# A minibinder against a VOC domain-containing protein

The target is a VOC domain-containing protein from Bacteroidota.

Target sequence: MNLNHINLVVKEVDPAVHLFTHYLGFSLIVNRNSKMAVLENSHQFVLVLWGQELNRQEGIPEYPENFHIGFYRQDEEAVWELYNKLKGHEGLQLDAEPKKIRNTFGFYFYFEQLMIEISVNPFK

Starting binder sequence: SASDEAERRAEIARAVFVRQAKRRYDALIEAGDPDADEKYEELLDVLADDDDDFGFSREELERLIAEAQ

This is the structural model for those sequences.
Amino acid sequence: MNLNHINLVVKEVDPAVHLFTHYLGFSLIVNRNSKMAVLENSHQFVLVLWGQELNRQEGIPEYPENFHIGFYRQDEEAVWELYNKLKGHEGLQLDAEPKKIRNTFGFYFYFEQLMIEISVNPFK
Amino acid sequence: SASDEAERRAEIARAVFVRQAKRRYDALIEAGDPDADEKYEELLDVLADDDDDFGFSREELERLIAEAQ
Repeated sequence: MNLNHINLVVKEVDPAVHLFTHYLGFSLIVNRNSKMAVLENSHQFVLVLWGQELNRQEGIPEYPENFHIGFYRQDEEAVWELYNKLKGHEGLQLDAEPKKIRNTFGFYFYFEQLMIEISVNPFK
Repeated sequence: SASDEAERRAEIARAVFVRQAKRRYDALIEAGDPDADEKYEELLDVLADDDDDFGFSREELERLIAEAQ
């Protein structure tokens, strides 16, 4: 059994599409009027970006405390490379530079209120 | 015949649209939302777009949703 898709609720669909396609290895399949989008990565994992206005909700979606998604990079150099690219991107909130995190190496950043973790795969 | 990547991606998008529409409506009905039908129609209007490369009609989307039940 494989985890093969997720649906993320966001306020701003087009900025989210840009983040995931430009930095996080996804390709855009379809964008429906900036209200929802369907993306796919090189592993055929499907990401649906669902605009909060489709739920008739206002403001930036809130997530439970500690909710986050994570991406593995092959080594520390790759983690630094992505950090440096993201540091220049408008609309992201980076908390700190990459550092040792328990048995791995990485950093966190926020898109809207969504926490995203970038780290070296500790299970290779 | 189709090894066409565009057709594969279109099938993914259609499957997502059908399942998300069905799940959204079922959730609204289960919650007793008094605007469930209106919210569902608005969602269908967003998902059905005859003018893009994935083009399928509102009627086709509704038919596929009914078949998924």

However plausible they look, all the structures and binding effects described here are computed, and none has been measured.

## The two helices and the following loop

Design 1 makes I12A and E42I in the starting binder, the first parent. I12, in helix 1, rests against target I29 and V46, while E42, in helix 2, forms a salt bridge with target R56. This variant is predicted to bind far less tightly than the parent, and no reliable complex emerges. Losing both nonpolar bulk and a charge pair is a likely cause.

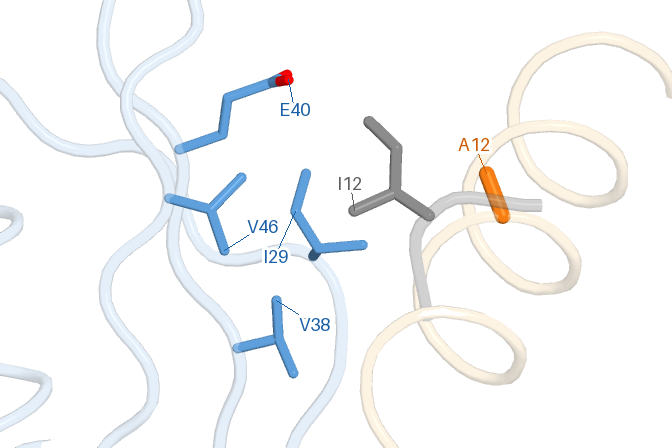
I12A near target I29, V38, E40 and V46, with the old side chain gray, the new one orange and target residues blue. Here and below, any dashes link polar atoms that lie close in one sampled model; only those that persist from model to model count as bonds in the text.

Design 2 combines A13M and L47A. A13 grazes target I29 and V30; L47, in helix 2, touches target M36 and makes a backbone hydrogen bond to target R32. The predicted effect is a sharp reduction in binding. The binder cannot be placed with confidence. Methionine may crowd the target strand, or alanine may leave a gap.

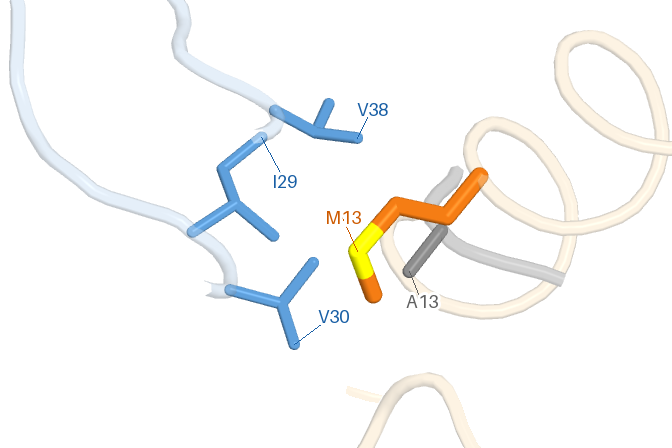
A13M beside target I29, V30 and V38.

Design 3 introduces E38W, K39D and D52E. E38 pairs with target R56, K39 lies against that arginine, and loop residue D52 pairs with target R32. With these substitutions, modelled binding appears greatly diminished. The new contacts are uncertain, but tryptophan cannot keep a salt bridge, which may contribute.

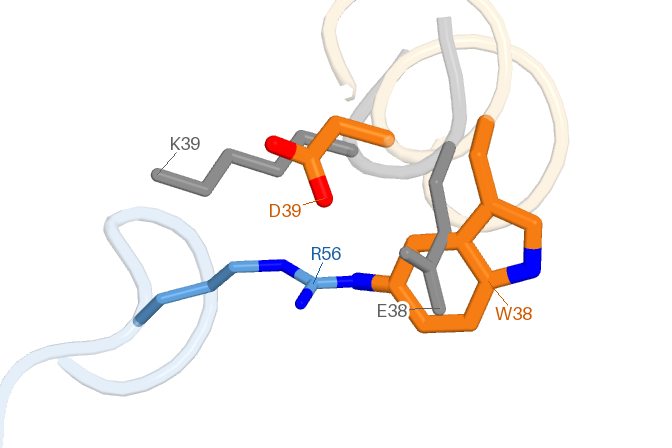
K39D and E38W beside target R56.

Design 4 carries V16L, E42R and F54M. V16 contacts target V38 and V48, E42 pairs with target R56, and loop residue F54 covers target I29 and V30. When these substitutions enter the parent, predicted binding is severely weakened. No dependable pose results. Repulsion between R42 and target R56 is one possible reason.

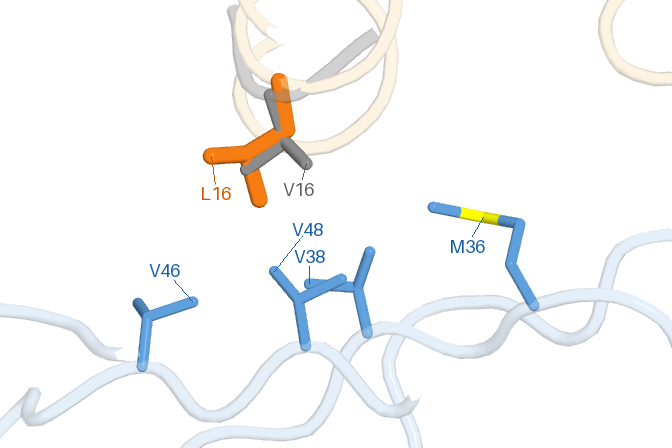
V16L among target M36, V38, V46 and V48.

Design 5 pairs A13M with F17L in helix 1. A13 lightly touches target I29 and V30, while F17 spans target V30, R32 and M36. The variant is expected to bind much less tightly than the parent, and its placement is unresolved. Both designs containing A13M fare badly, suggesting limited room there, though neither isolates it.

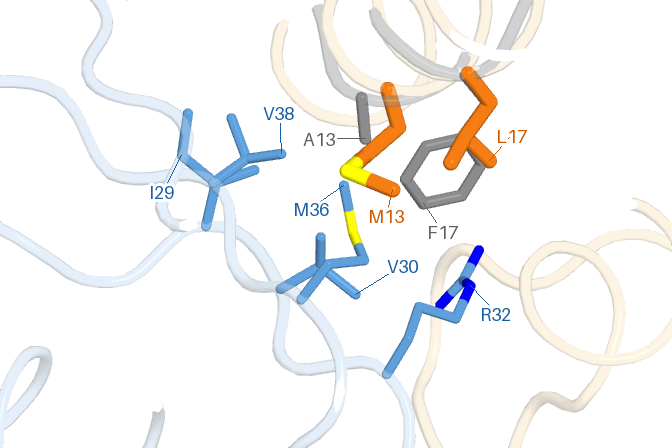
F17L and A13M facing target I29, V30, R32, M36 and V38.

Design 6 makes V46H and D52Y. Binder V46, in helix 2, contacts target K35 and L54, and D52 pairs with target R32. Together the substitutions reduce predicted binding. Histidine keeps both neighbours, but tyrosine finds no lasting partner, so the lost salt bridge is a likely cost.

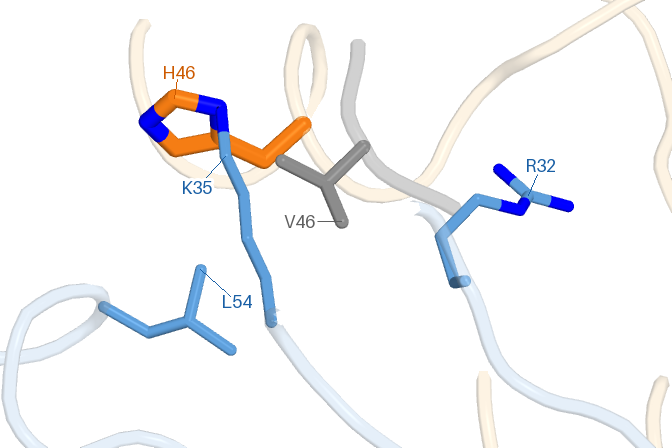
V46H near target R32, K35 and L54.

Design 7 introduces I29E, L47M and D49S. Binder I29 has no stable target contact, L47 meets target R32 and M36, and loop residue D49 leans on target R32. In their presence, computed binding appears essentially unaffected, and the parent is retained. Methionine preserves leucine's packing and backbone hydrogen bond. Serine only brushes target R32, suggesting that the D49 contact matters little.

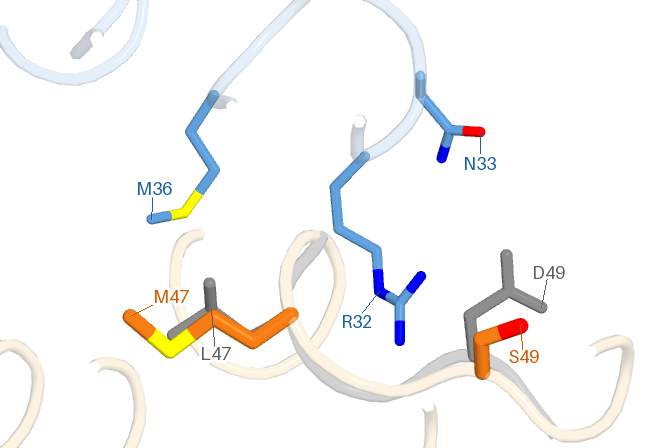
L47M and D49S near target R32, N33 and M36.

## Around target N7, W50 and R56

Design 8 combines R9I and Q20T in helix 1. R9 hydrogen-bonds to the backbone of target L28 and touches target I29; Q20 hydrogen-bonds to target N7 and touches target W50. When both are replaced, predicted binding is weakened. The shorter side chains keep their packing partners but lose both hydrogen bonds, probably for lack of reach or a suitable polar group.

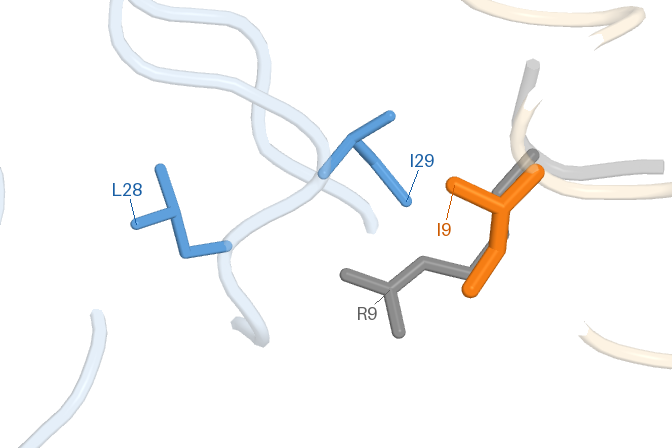
R9I beside target L28 and I29.

Design 9 makes R24F and F54T, still in the starting binder. R24, in helix 1, hydrogen-bonds to target N55 and the backbone of target L54, while F54 covers target I29 and V30. This variant is predicted to bind more tightly and becomes the parent. F24 gives up the hydrogen bonds to lie against target W50, T54 keeps target V30, and binder L43 gains contact with target L54. Burying an aromatic ring against tryptophan may outweigh the lost polar bonds, although neither substitution is tested alone.

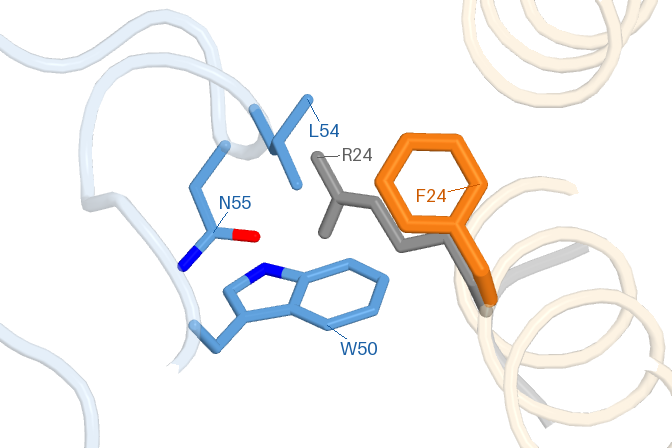
R24F near target W50, L54 and N55.

Design 10 adds Q20E and K39R. Q20 engages target N7 and W50, and K39 rests on target R56. The computed effect is a boost in binding, and both are carried forward. E20 keeps glutamine's contacts, while R39 hydrogen-bonds to the backbone of target L54 and N55. Elsewhere, binder R19 meets target H5, D35 pairs with target R56, and T54 hydrogen-bonds to target R32. Arginine's several donors may compensate for its charge lying near target R56.

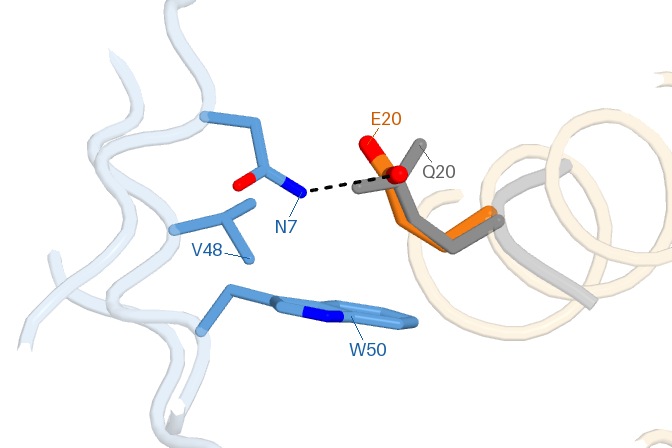
Q20E near target N7, V48 and W50.

Design 11 introduces R39V, E42Y and F56Y. R39 holds the target backbone, E42 pairs with target R56, and loop residue F56 skims target R32. With these changes, modelled binding appears diminished. V39 merely touches target R56, Y56 has no lasting contact, and the salt bridges from positions 38 and 42 disappear. Y42 hydrogen-bonds to target K35 and touches target L54, apparently too little compensation.

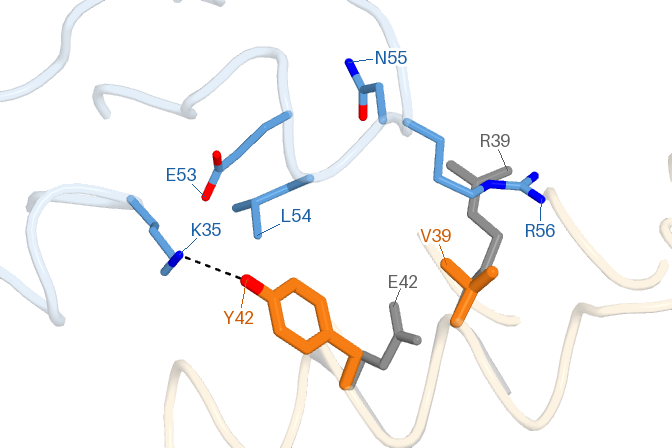
R39V and E42Y near target K35, E53, L54, N55 and R56.

## Near target K35 and R32

Design 12 carries I12E and V46E. In this parent, I12 contacts target I29 and binder V46 contacts target K35. When the glutamates are introduced, predicted binding is greatly weakened. No trustworthy pose remains. Glutamate might suit a nearby lysine, but burying charge at nonpolar position 12 is probably costly.

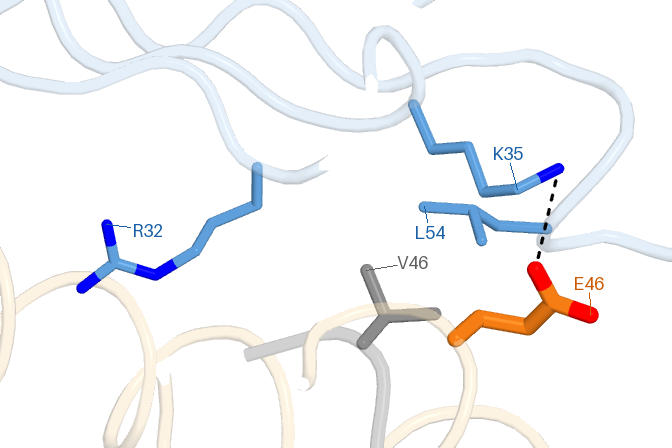
V46E near target R32, K35 and L54.

Design 13 combines D35E, E42R and V46R. Loop residue D35 and helical E42 both pair with target R56, and binder V46 touches target K35. The variant is expected to bind far less tightly than the parent. Its docking is uncertain, but two added arginines could well repel this positively charged patch.

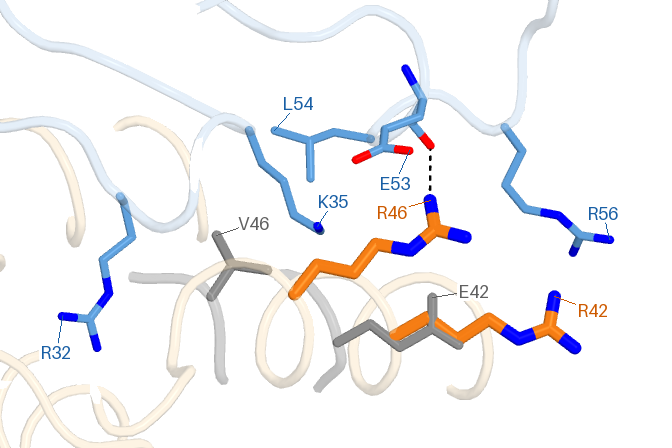
V46R and E42R facing target R32, K35, E53, L54 and R56.

Design 14 makes E20P, E42M and T54D. E20 engages target N7 and W50, E42 pairs with target R56, and T54 meets target V30 and R32. What these substitutions do is cut predicted binding drastically, leaving no credible complex. Proline may distort helix 1, and methionine cannot form a salt bridge; the share due to D54 is unknown.

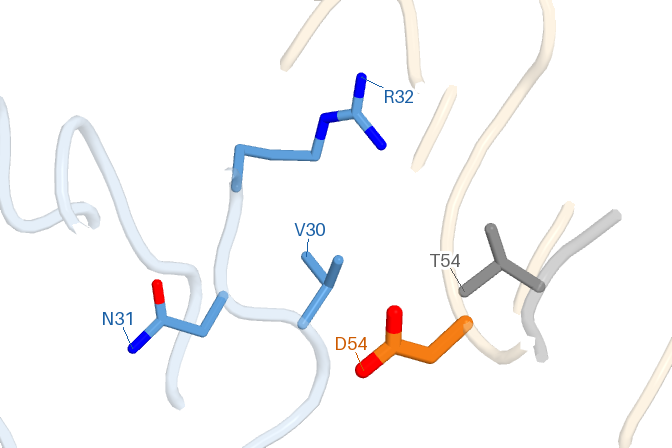
T54D beside target V30, N31 and R32.

## The target's strands and the rim of the site

Design 15 introduces R9M, F17Y and E38R. R9 engages target L28 and I29, F17 spans target V30, R32 and M36, and E38 pairs with target R56. With all three changed, computed binding appears diminished. M9 loses the hydrogen bond to the target backbone, Y17 loses target M36, and R38 places like charge beside target R56. Any of these could contribute.

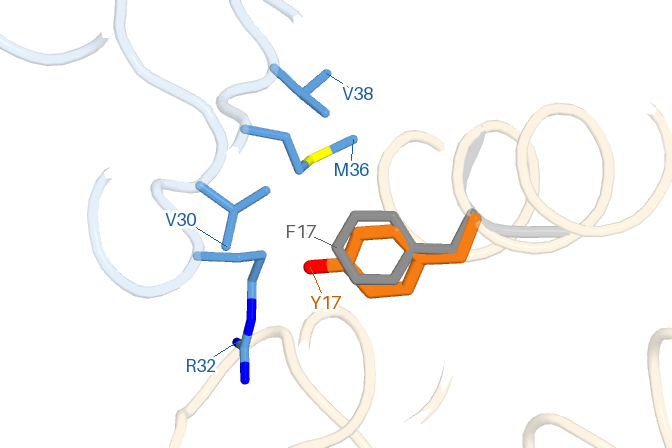
F17Y among target V30, R32, M36 and V38.

Design 16 pairs the loop substitutions D49S and T54V. D49 leans on target R32, while T54 hydrogen-bonds to it and touches target V30. When they are introduced, predicted binding is essentially unchanged, so the parent stays. Serine hardly reaches target R32, valine keeps only target V30, and binder R9 gains a salt bridge to target E40. The lost contacts seem minor or readily offset.

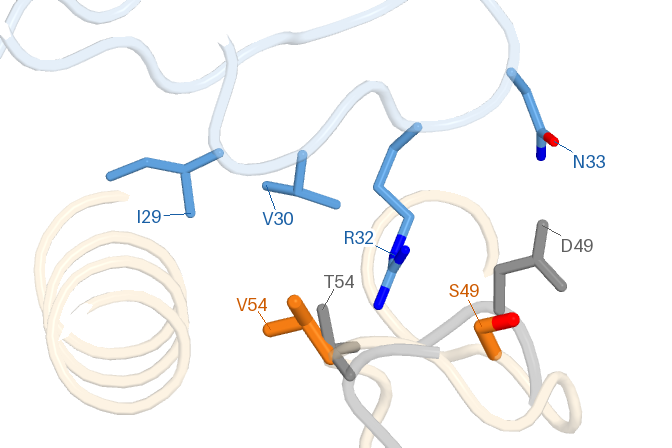
T54V and D49S near target I29, V30, R32 and N33.

Design 17 makes I12L, R14H and F56I. I12 contacts target I29, R14 has no stable target partner, and F56 skims target R32. This variant is predicted to bind more tightly and becomes the parent. L12 reaches target I29, E40 and V46, whereas H14 and I56 add no contacts and T54 loses its hydrogen bond. Leucine's different branching may fit the strand surface better, though its effect is not isolated.

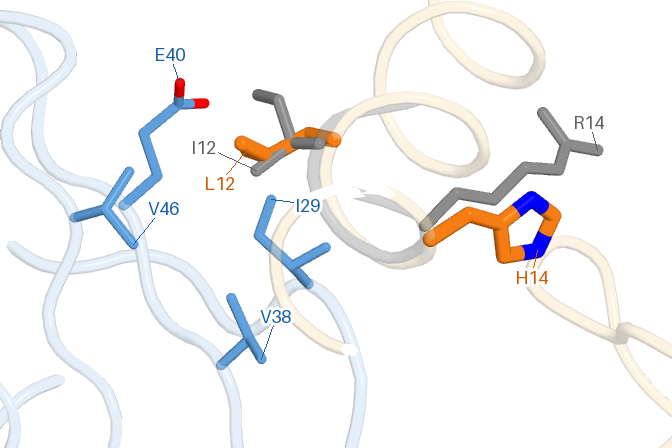
I12L and R14H with target I29, V38, E40 and V46.

Design 18 combines R19Y and R39K. R19, in helix 1, rests on target H5, and R39 bonds to the backbone of target L54 and N55. The predicted effect is to reduce binding. Tyrosine scarcely meets target H5, and lysine touches target R56 without making the backbone bonds. As with valine, the loss suggests that arginine's hydrogen bonds matter here.

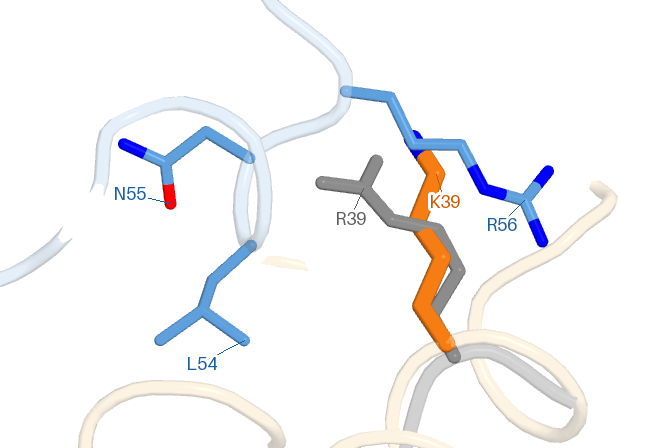
R39K beside target L54, N55 and R56.

## The whole interface

Design 17 is the best overall and is predicted to bind far better than the starting binder. It carries I12L, R14H, Q20E, R24F, K39R, F54T and F56I.

Final binder sequence: SASDEAERRAELAHAVFVREAKRFYDALIEAGDPDADERYEELLDVLADDDDDTGISREELERLIAEAQ

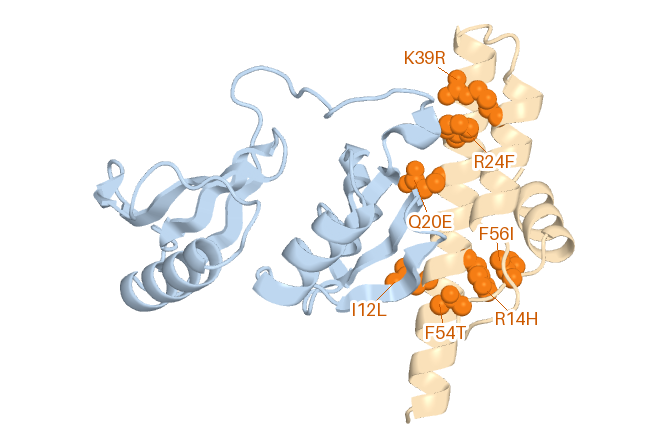
The final complex, with the target pale blue, the binder pale orange and side chains that differ from the start as orange spheres.

Because the substitutions come in groups, preferences at single positions are inferences. Along helix 1, the predictions favor a nonpolar face against the target's strands: leucine at 12, small alanine at 13, valine at 16, and phenylalanine at 17 and 24, the last against target W50. Polar anchors accompany it, with R8 at target E40, R9 at the backbone of target L28, and glutamate or glutamine at 20 reaching target N7.

Around helix 2, they favor acidic residues at 35, 38 and 42 surrounding target R56, arginine at 39 to bond with the target backbone, and nonpolar side chains at 43, 46 and 47. In the following loop, D52 pairs with target R32, while 49 tolerates serine and 54 accepts threonine or valine.

The predictions disfavor designs that shrink or charge binder position 12, enlarge 13, put proline in helix 1, place charge at 46, or replace the acids facing target R56 with neutral or positive side chains.